# Fitting a minibinder to a Hymenobacter immunity protein

The surface this binder covers is mostly helical, with alanines and a methionine lying among aromatic and charged side chains, and an arginine-bearing strand off to one side. It belongs to an Immunity protein 35 domain-containing protein from Hymenobacter, and the sequence here may be just one domain.

Target: MTKEQAIAIATGFVAQQNQDSSLPAAYHWVVGKPVEHEEGWYFDHVFGLRPGQLAVEPLLLGGAPGFLVCKSTQRIRTISWKELPELPLQDALRKQAVQQAENLLAAGLTLANLRSHLPLPLSELQAFKARLTESNEAEQRAMLTAQLYQHAWKAHEPDLNHSNG

The binder has 85 residues and meets the target mainly through its first and fourth helices.

Starting binder: SSKLELLTKGAAYAFKDFYGVEPSKEDVRELVKAARRGASDEELVEIIRRIMRAKGIRVSESKARRILSDLRFTLELFLRYFGSQ

Modelled complex:
Amino acid sequence: MTKEQAIAIATGFVAQQNQDSSLPAAYHWVVGKPVEHEEGWYFDHVFGLRPGQLAVEPLLLGGAPGFLVCKSTQRIRTISWKELPELPLQDALRKQAVQQAENLLAAGLTLANLRSHLPLPLSELQAFKARLTESNEAEQRAMLTAQLYQHAWKAHEPDLNHSNG
Amino acid sequence: SSKLELLTKGAAYAFKDFYGVEPSKEDVRELVKAARRGASDEELVEIIRRIMRAKGIRVSESKARRILSDLRFTLELFLRYFGSQ
Repeated sequence: MTKEQAIAIATGFVAQQNQDSSLPAAYHWVVGKPVEHEEGWYFDHVFGLRPGQLAVEPLLLGGAPGFLVCKSTQRIRTISWKELPELPLQDALRKQAVQQAENLLAAGLTLANLRSHLPLPLSELQAFKARLTESNEAEQRAMLTAQLYQHAWKAHEPDLNHSNG
Repeated sequence: SSKLELLTKGAAYAFKDFYGVEPSKEDVRELVKAARRGASDEELVEIIRRIMRAKGIRVSESKARRILSDLRFTLELFLRYFGSQ
């Protein structure tokens, strides 16, 4: 998905927002500046004066953060205040997982090589390796990258990895 | 469709590999269908919590959102690597 394609989708979404806008009549939503992430293009919720209008009253600026135009689905996904600061970390961990998966595929999917990046209990590594062995290369790449990404998050969210939640 | 079955396989691996559970294939397929039709995060989180609860595992909303994030990336990877030339 190109920046231009993402802007087109965001423009359509903003046009829909304006059909049922909660903003005062002098104001409308506009397409914000796109910010690229690994999952998609992020847009803040931005508003401004409609052409020919004057600001005659204070406007309170509030609400949720913006939205992603997701590269894989081409759909809008709302981003919460909790998730917004996580997007740069998601990017970094996604890139790291992709690179680590490529390195492992090149080095070979031995238990020793897997353990070097996934310090899981031996039985879990053996089960995972068995599933990889039953899979084609495209599936191996997807499964390995996903596991590396998920494991990398454990270092950043220890409270979410507790069994009681 | 074959894309639905591919993504259902990927989601099932994610549950098994990440969280040590094997939900029914039908439960996983329904989750993938909901994700593909653009269901909200709240709907998908509740489906995930229901799947885990059916396996005797209680997860917080925060944990379910992490599972959803892992699942999204997993499905993206399956589409990317299997759907390319």

All structures and binding effects here are computed predictions, not experimental measurements. Each design is built on, and compared with, the best binder so far, called the parent sequence.

## 1. D17S

Q: Say we engineer D17S into the binder. Gain, loss, or no real change in binding?

A: No real change is predicted. In helix 1, D17 rests against target F128 and forms a salt bridge with target R131. Serine hydrogen-bonds to R131 instead, which may be compensation enough. The parent sequence keeps D17.

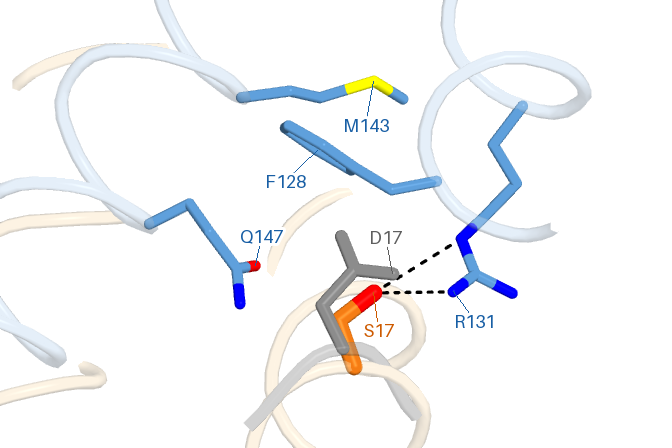
D17S beside target F128, R131, M143 and Q147, with the old side chain gray, the new one orange and target residues blue. These views use one predicted model apiece and draw its polar contacts as dashes; the discussion ignores those that don't recur across predictions.

## 2. K9E

Q: What happens to binding in the K9E variant?

A: It likely falls sharply. K9, in helix 1, forms a salt bridge with target E139, whereas the variant has no reliable bound pose. Reversing the charge probably turns an attraction into a repulsion, and K9 stays.

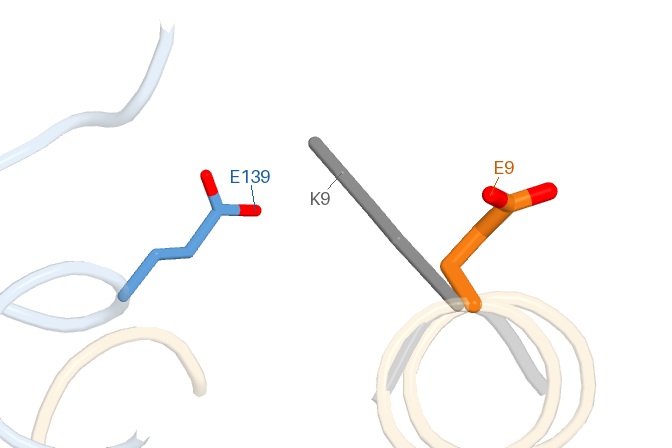
K9E laid onto the parent's pose, next to target E139.

## 3. F73I

Q: Does F73I make the binder stick better to the target?

A: No, predicted binding is far worse. F73 reaches from helix 4 to lie against target R94, T145 and Y149. With isoleucine, no convincing complex emerges, suggesting that a shorter, branched hydrophobe cannot stand in for the flat ring. The substitution is dropped.

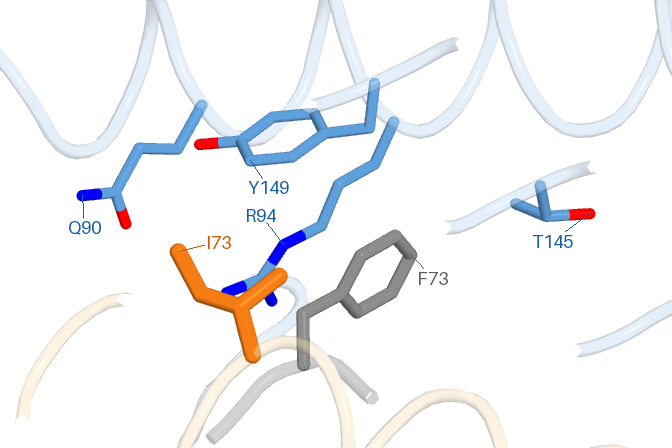
F73I among target Q90, R94, T145 and Y149.

## 4. S62N/R66M/R72E

Q: Suppose we introduce S62N/R66M/R72E. Gain, loss, or no real change?

A: A large predicted loss. All three sit in helix 4. Methionine gives up R66's salt bridges with target E86 and E157 and its packing against W153, touching target L160 instead. N62 finds no lasting partner. E72 escapes the like charge of target R77 and pairs with R75, but approaches the target's acidic E39. The lost R66 bridges are a plausible cause, though not an isolated one. None of the three is kept.

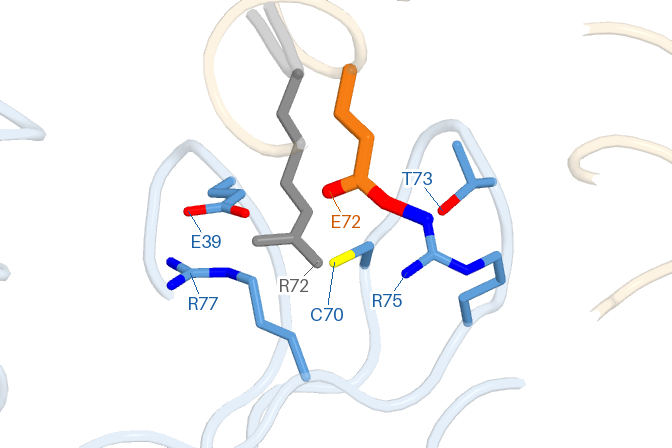
R72E with target E39, R75 and R77.

## 5. Y13W

Q: What happens to binding with Y13W?

A: It likely goes up. In helix 1, tyrosine lies against target R131 and M143. Tryptophan keeps M143 and trades R131 for target F128 and A146, so its larger ring seems to reach more nonpolar surface. Y13W joins the parent sequence.

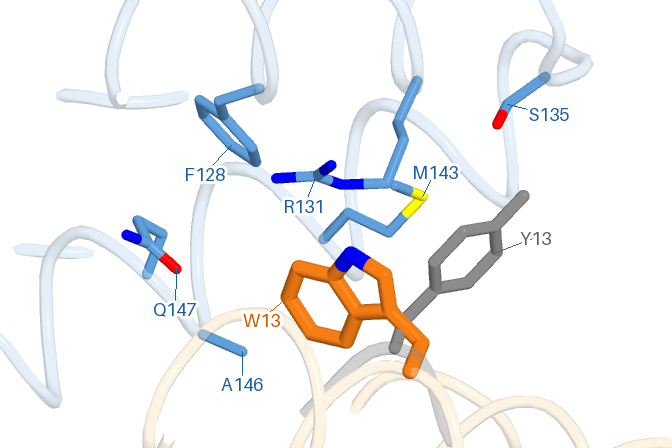
Y13W among target F128, R131, M143 and A146.

## 6. G20T/F78D/Y81N

Q: Does G20T/F78D/Y81N give the binder a better grip?

A: No, binding is predicted to be much worse, with no dependable pose. In the parent sequence, helix 4 lays F78 over target A142 and M143, and Y81 over target A138, R141 and A142. Small polar replacements probably cover this largely nonpolar patch poorly. G20 has no stable target contact, though threonine could strain its loop. The set is discarded.

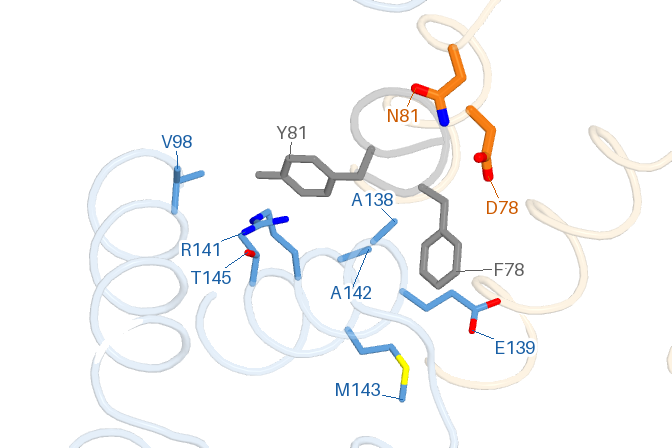
Y81N and F78D laid onto the parent's pose, near target A138, R141, A142 and M143.

## 7. R36Q/D70E/F78Y

Q: Say we build in R36Q/D70E/F78Y. Gain, loss, or no real change?

A: No real change is expected. Q36, in helix 2, preserves a backbone hydrogen bond to target R75, and E70, in helix 4, still meets target Q150. Y78 keeps target A142, leaves M143 and hydrogen-bonds to E139, while binder W13 slips off target F128. These small trades appear to balance, and the parent sequence is unchanged.

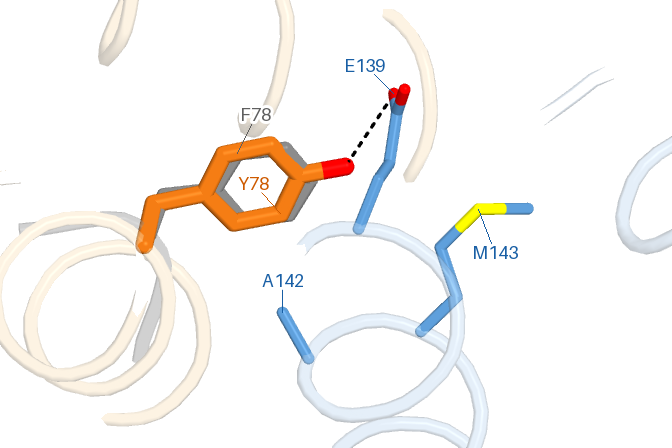
F78Y beside target E139, A142 and M143.

## 8. K9P/S62I/R72Y

Q: How does binding respond to K9P/S62I/R72Y?

A: It likely drops steeply, and the binder cannot be placed with confidence. Proline removes K9's salt bridge to target E139 and may distort helix 1. In the parent sequence, S62 only grazes target K82 and L160, while R72 lies against target R77. The result fits design 2, although any of the three could contribute. None is carried forward.

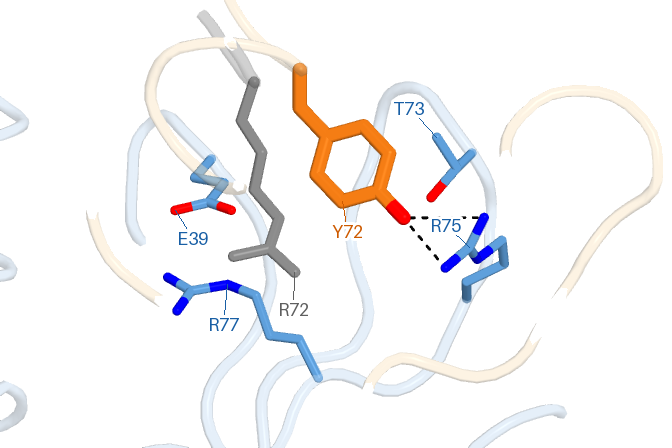
R72Y with target E39, T73, R75 and R77.

## 9. W13N/D17E/F73D

Q: Does W13N/D17E/F73D help the binder stick?

A: No, modelled binding is far worse, with no trustworthy pose. D17E conserves the charge that pairs with target R131. The other substitutions remove the rings covering target F128, M143 and A146 (from W13) and R94, T145 and Y149 (from F73), which seems the likelier problem. The parent sequence stands.

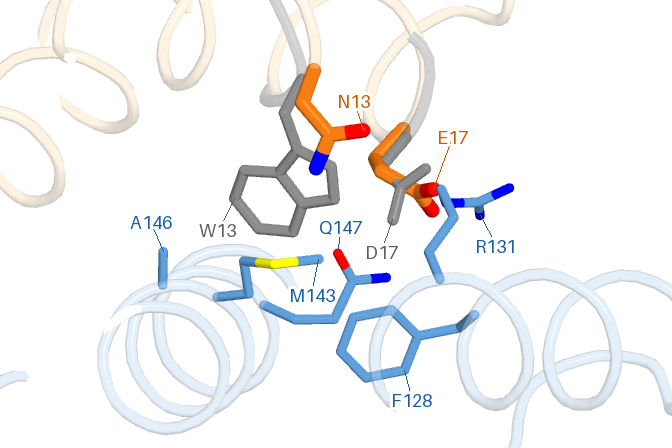
D17E and W13N laid onto the parent's pose, near target F128, R131, M143 and A146.

## 10. F18W/F73G/F78I

Q: Suppose we make F18W/F73G/F78I. Gain, loss, or no real change?

A: A heavy predicted loss, leaving no well-defined complex. F18, in helix 1, fits against target A146, Q147 and Q150, where tryptophan might be crowded. Isoleucine replaces the ring over target A142 and M143. Glycine removes the F73 side chain and tends to destabilize helices, so given design 3 it could be enough alone. All three are dropped.

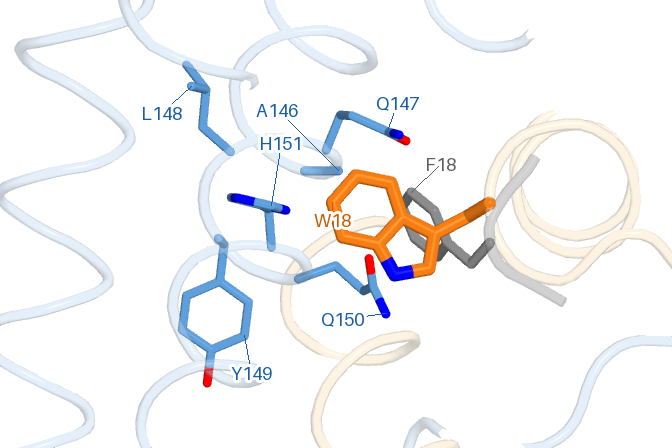
F18W laid onto the parent's pose, near target A146, Q147 and Q150.

## 11. E76V

Q: What happens to binding in the E76V variant?

A: It likely goes down a long way. E76, in helix 4, touches target S72 and forms a salt bridge with target R94. Valine meets target E39 instead, and the pose shifts. Binder D41 loses its bridge to target R77, and binder W13 leaves target F128. A new hydrogen bond from binder D70 to target Q150 does not make up the difference. E76 may help hold the binder in register, and it stays.

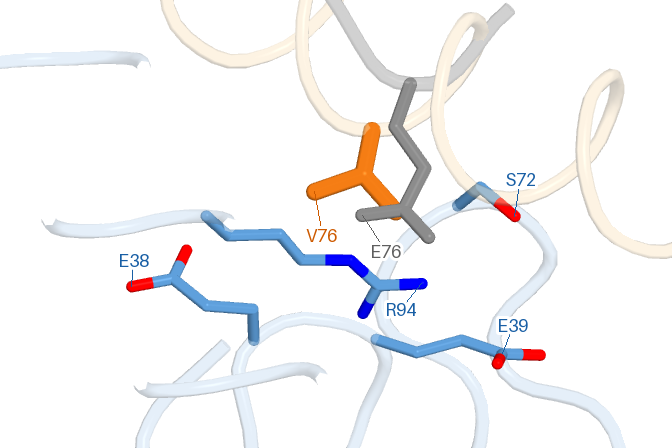
E76V with target E38, E39, S72 and R94.

## 12. D41S

Q: Does D41S make the binder hold on more tightly?

A: No, predicted binding is worse. D41, in helix 3, forms a salt bridge with target R77 while sitting near the target's acidic E83. Serine only brushes R77, and binder F78 and Y81 lose touch with target M143 and A138, respectively. The bridge apparently outweighs the nearby repulsion, and D41 is retained.

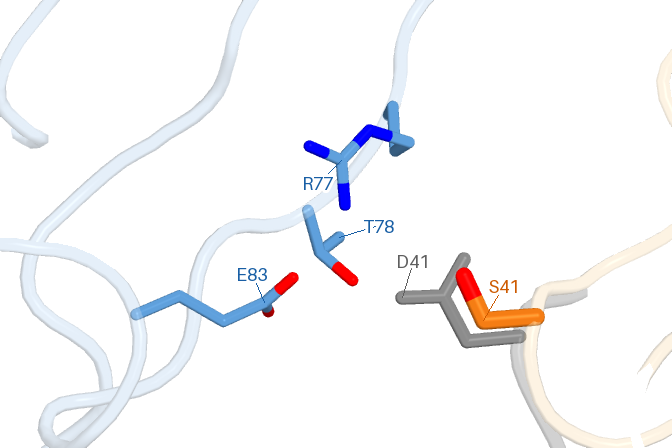
D41S beside target R77, T78 and E83.

## 13. F18T/S62E/R72D

Q: Say we engineer in F18T/S62E/R72D. Gain, loss, or no real change?

A: A large loss is predicted. T18 hydrogen-bonds to target Q150 but gives up the ring's packing against A146 and Q147. E62 leans on target K82, and D72 pairs with target R75 while nearing the like-charged E39. Binder D41 also switches its bridge from target R77 to R75, and binder T74 leaves target A146. Thinner packing around A146 may outweigh the new polar contacts. Nothing is kept.

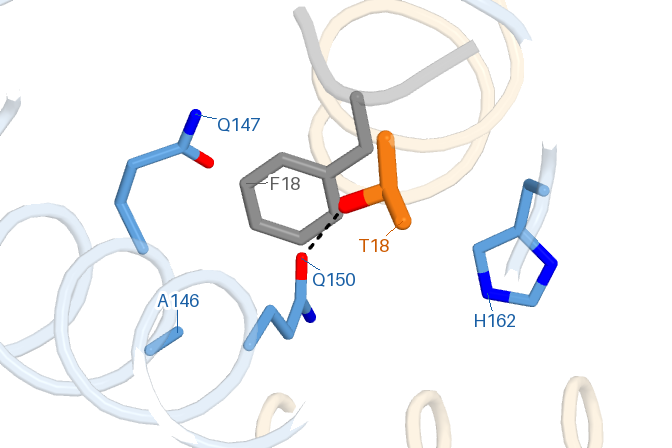
F18T with target A146, Q147, Q150 and H162.

## 14. A35V/S62R/F73Y

Q: What does A35V/S62R/F73Y do to binding?

A: It likely rises. Y73 preserves the ring's packing against target R94, T145 and Y149 and adds a hydrogen bond to the R94 backbone. Where serine hardly reached the target, R62 forms a salt bridge with D159 and rests on L160. Position 35, in helix 2, goes from no stable contact to grazing target T73. Either new polar contact could explain the gain, but neither is tested alone. All three substitutions enter the parent sequence.

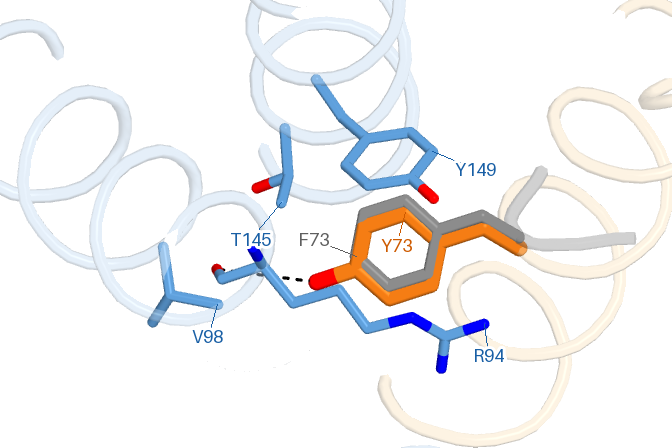
F73Y among target R94, V98, T145 and Y149.

## 15. R36E/Y73K/L77Q

Q: Does R36E/Y73K/L77Q make the binder stick better?

A: No, computed binding is far worse, and no reliable pose is found. Lysine replaces the Y73 ring with a positive charge near target R94. Glutamine puts a polar group in helix 4 where L77 covers target A142, T145 and A146. Both look more costly than changing R36, which only skims target T73 and R75. The design is set aside.

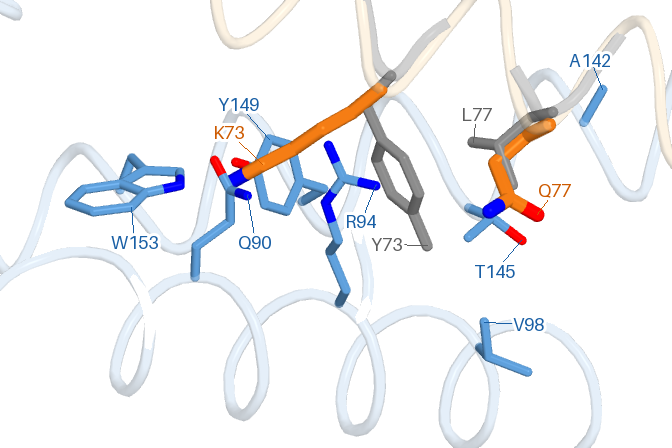
L77Q and Y73K laid onto the parent's pose, near target R94, A142, T145 and Y149.

## 16. R66K/Y73T/Q85I

Q: Suppose we introduce R66K/Y73T/Q85I. Gain, loss, or no real change?

A: A large predicted loss. K66 keeps the salt bridge to target E157 but not the packing against W153. T73 hydrogen-bonds to target R94 and touches Y149, yet no longer packs against R94 or T145. At the binder's tail, I85 loses a faint contact with target A138. Elsewhere, binder R80 gains a bridge to target E38, while binder D41 loses its bridge to target R77. The missing ring is again a reasonable suspect, and the parent sequence stands.

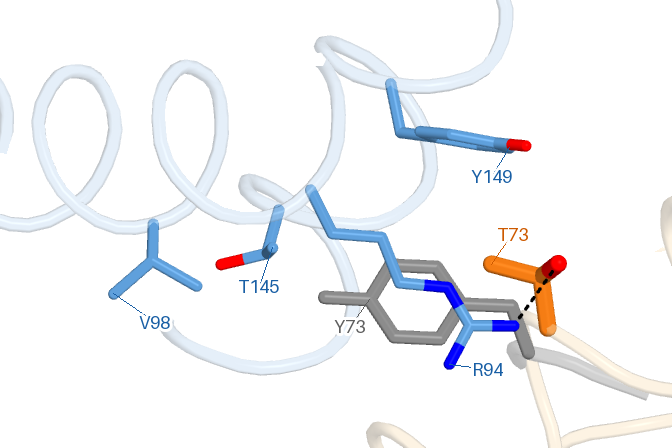
Y73T among target R94, V98, T145 and Y149.

## 17. W13Y/R62V/Y81E

Q: What happens to binding with W13Y/R62V/Y81E?

A: It likely goes down. W13Y reverses design 5, trading target F128 and A146 for R131. V62 still touches target L160 but cannot pair with D159, and E81 keeps target A138 and R141 while losing A142. The reversal probably accounts for some of the decline, with the other shares unknown. None is adopted.

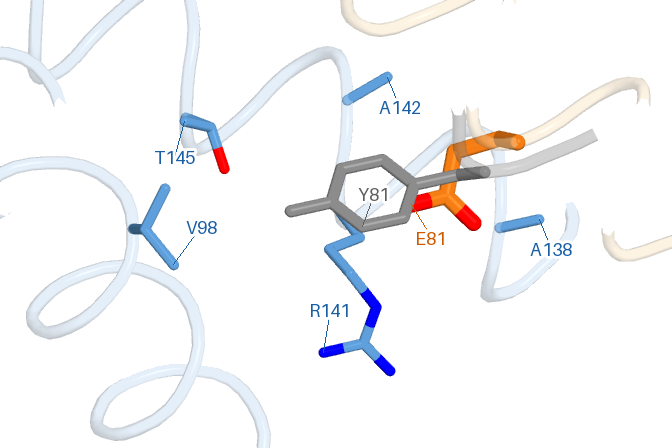
Y81E beside target A138, R141, A142 and T145.

## What this target wants from a binder

The best binder is design 14, which carries Y13W/A35V/S62R/F73Y relative to the start. It is predicted to bind far better than the starting binder, with a confidently modelled interface.

Final binder: SSKLELLTKGAAWAFKDFYGVEPSKEDVRELVKAVRRGASDEELVEIIRRIMRAKGIRVSERKARRILSDLRYTLELFLRYFGSQ

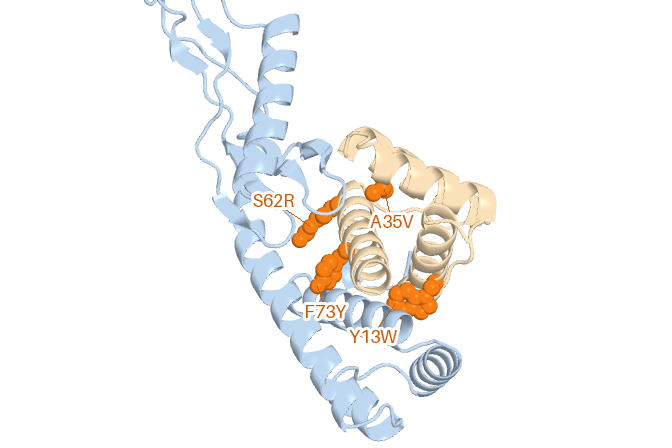
The whole final complex, with the target pale blue, the binder pale orange and side chains that differ from the start as orange spheres.

The predictions favor large rings and hydrophobic side chains along the target helix running from A138 to Q150. Tryptophan beats tyrosine at binder position 13. Position 73 appears to need an aromatic ring, phenylalanine or tyrosine, since every design without one fares far worse. Binder F18, L77, F78 and Y81 complete this surface, although the evidence for them comes only from combined substitutions.

Around that core, the predictions favor matched charges. Single substitutions support binder K9 opposite target E139, D41 opposite target R77, and E76 opposite target R94. Arginines at binder positions 62 and 66, facing target D159 and E157, have less direct support. There is some latitude at position 17, which accepts serine, and R36Q/D70E/F78Y is tolerated as a set.

The changes to avoid, on these predictions, are removing or reversing the charges at binder positions 9, 41 and 76, and replacing core side chains with small or polar ones, even when they offer a new hydrogen bond.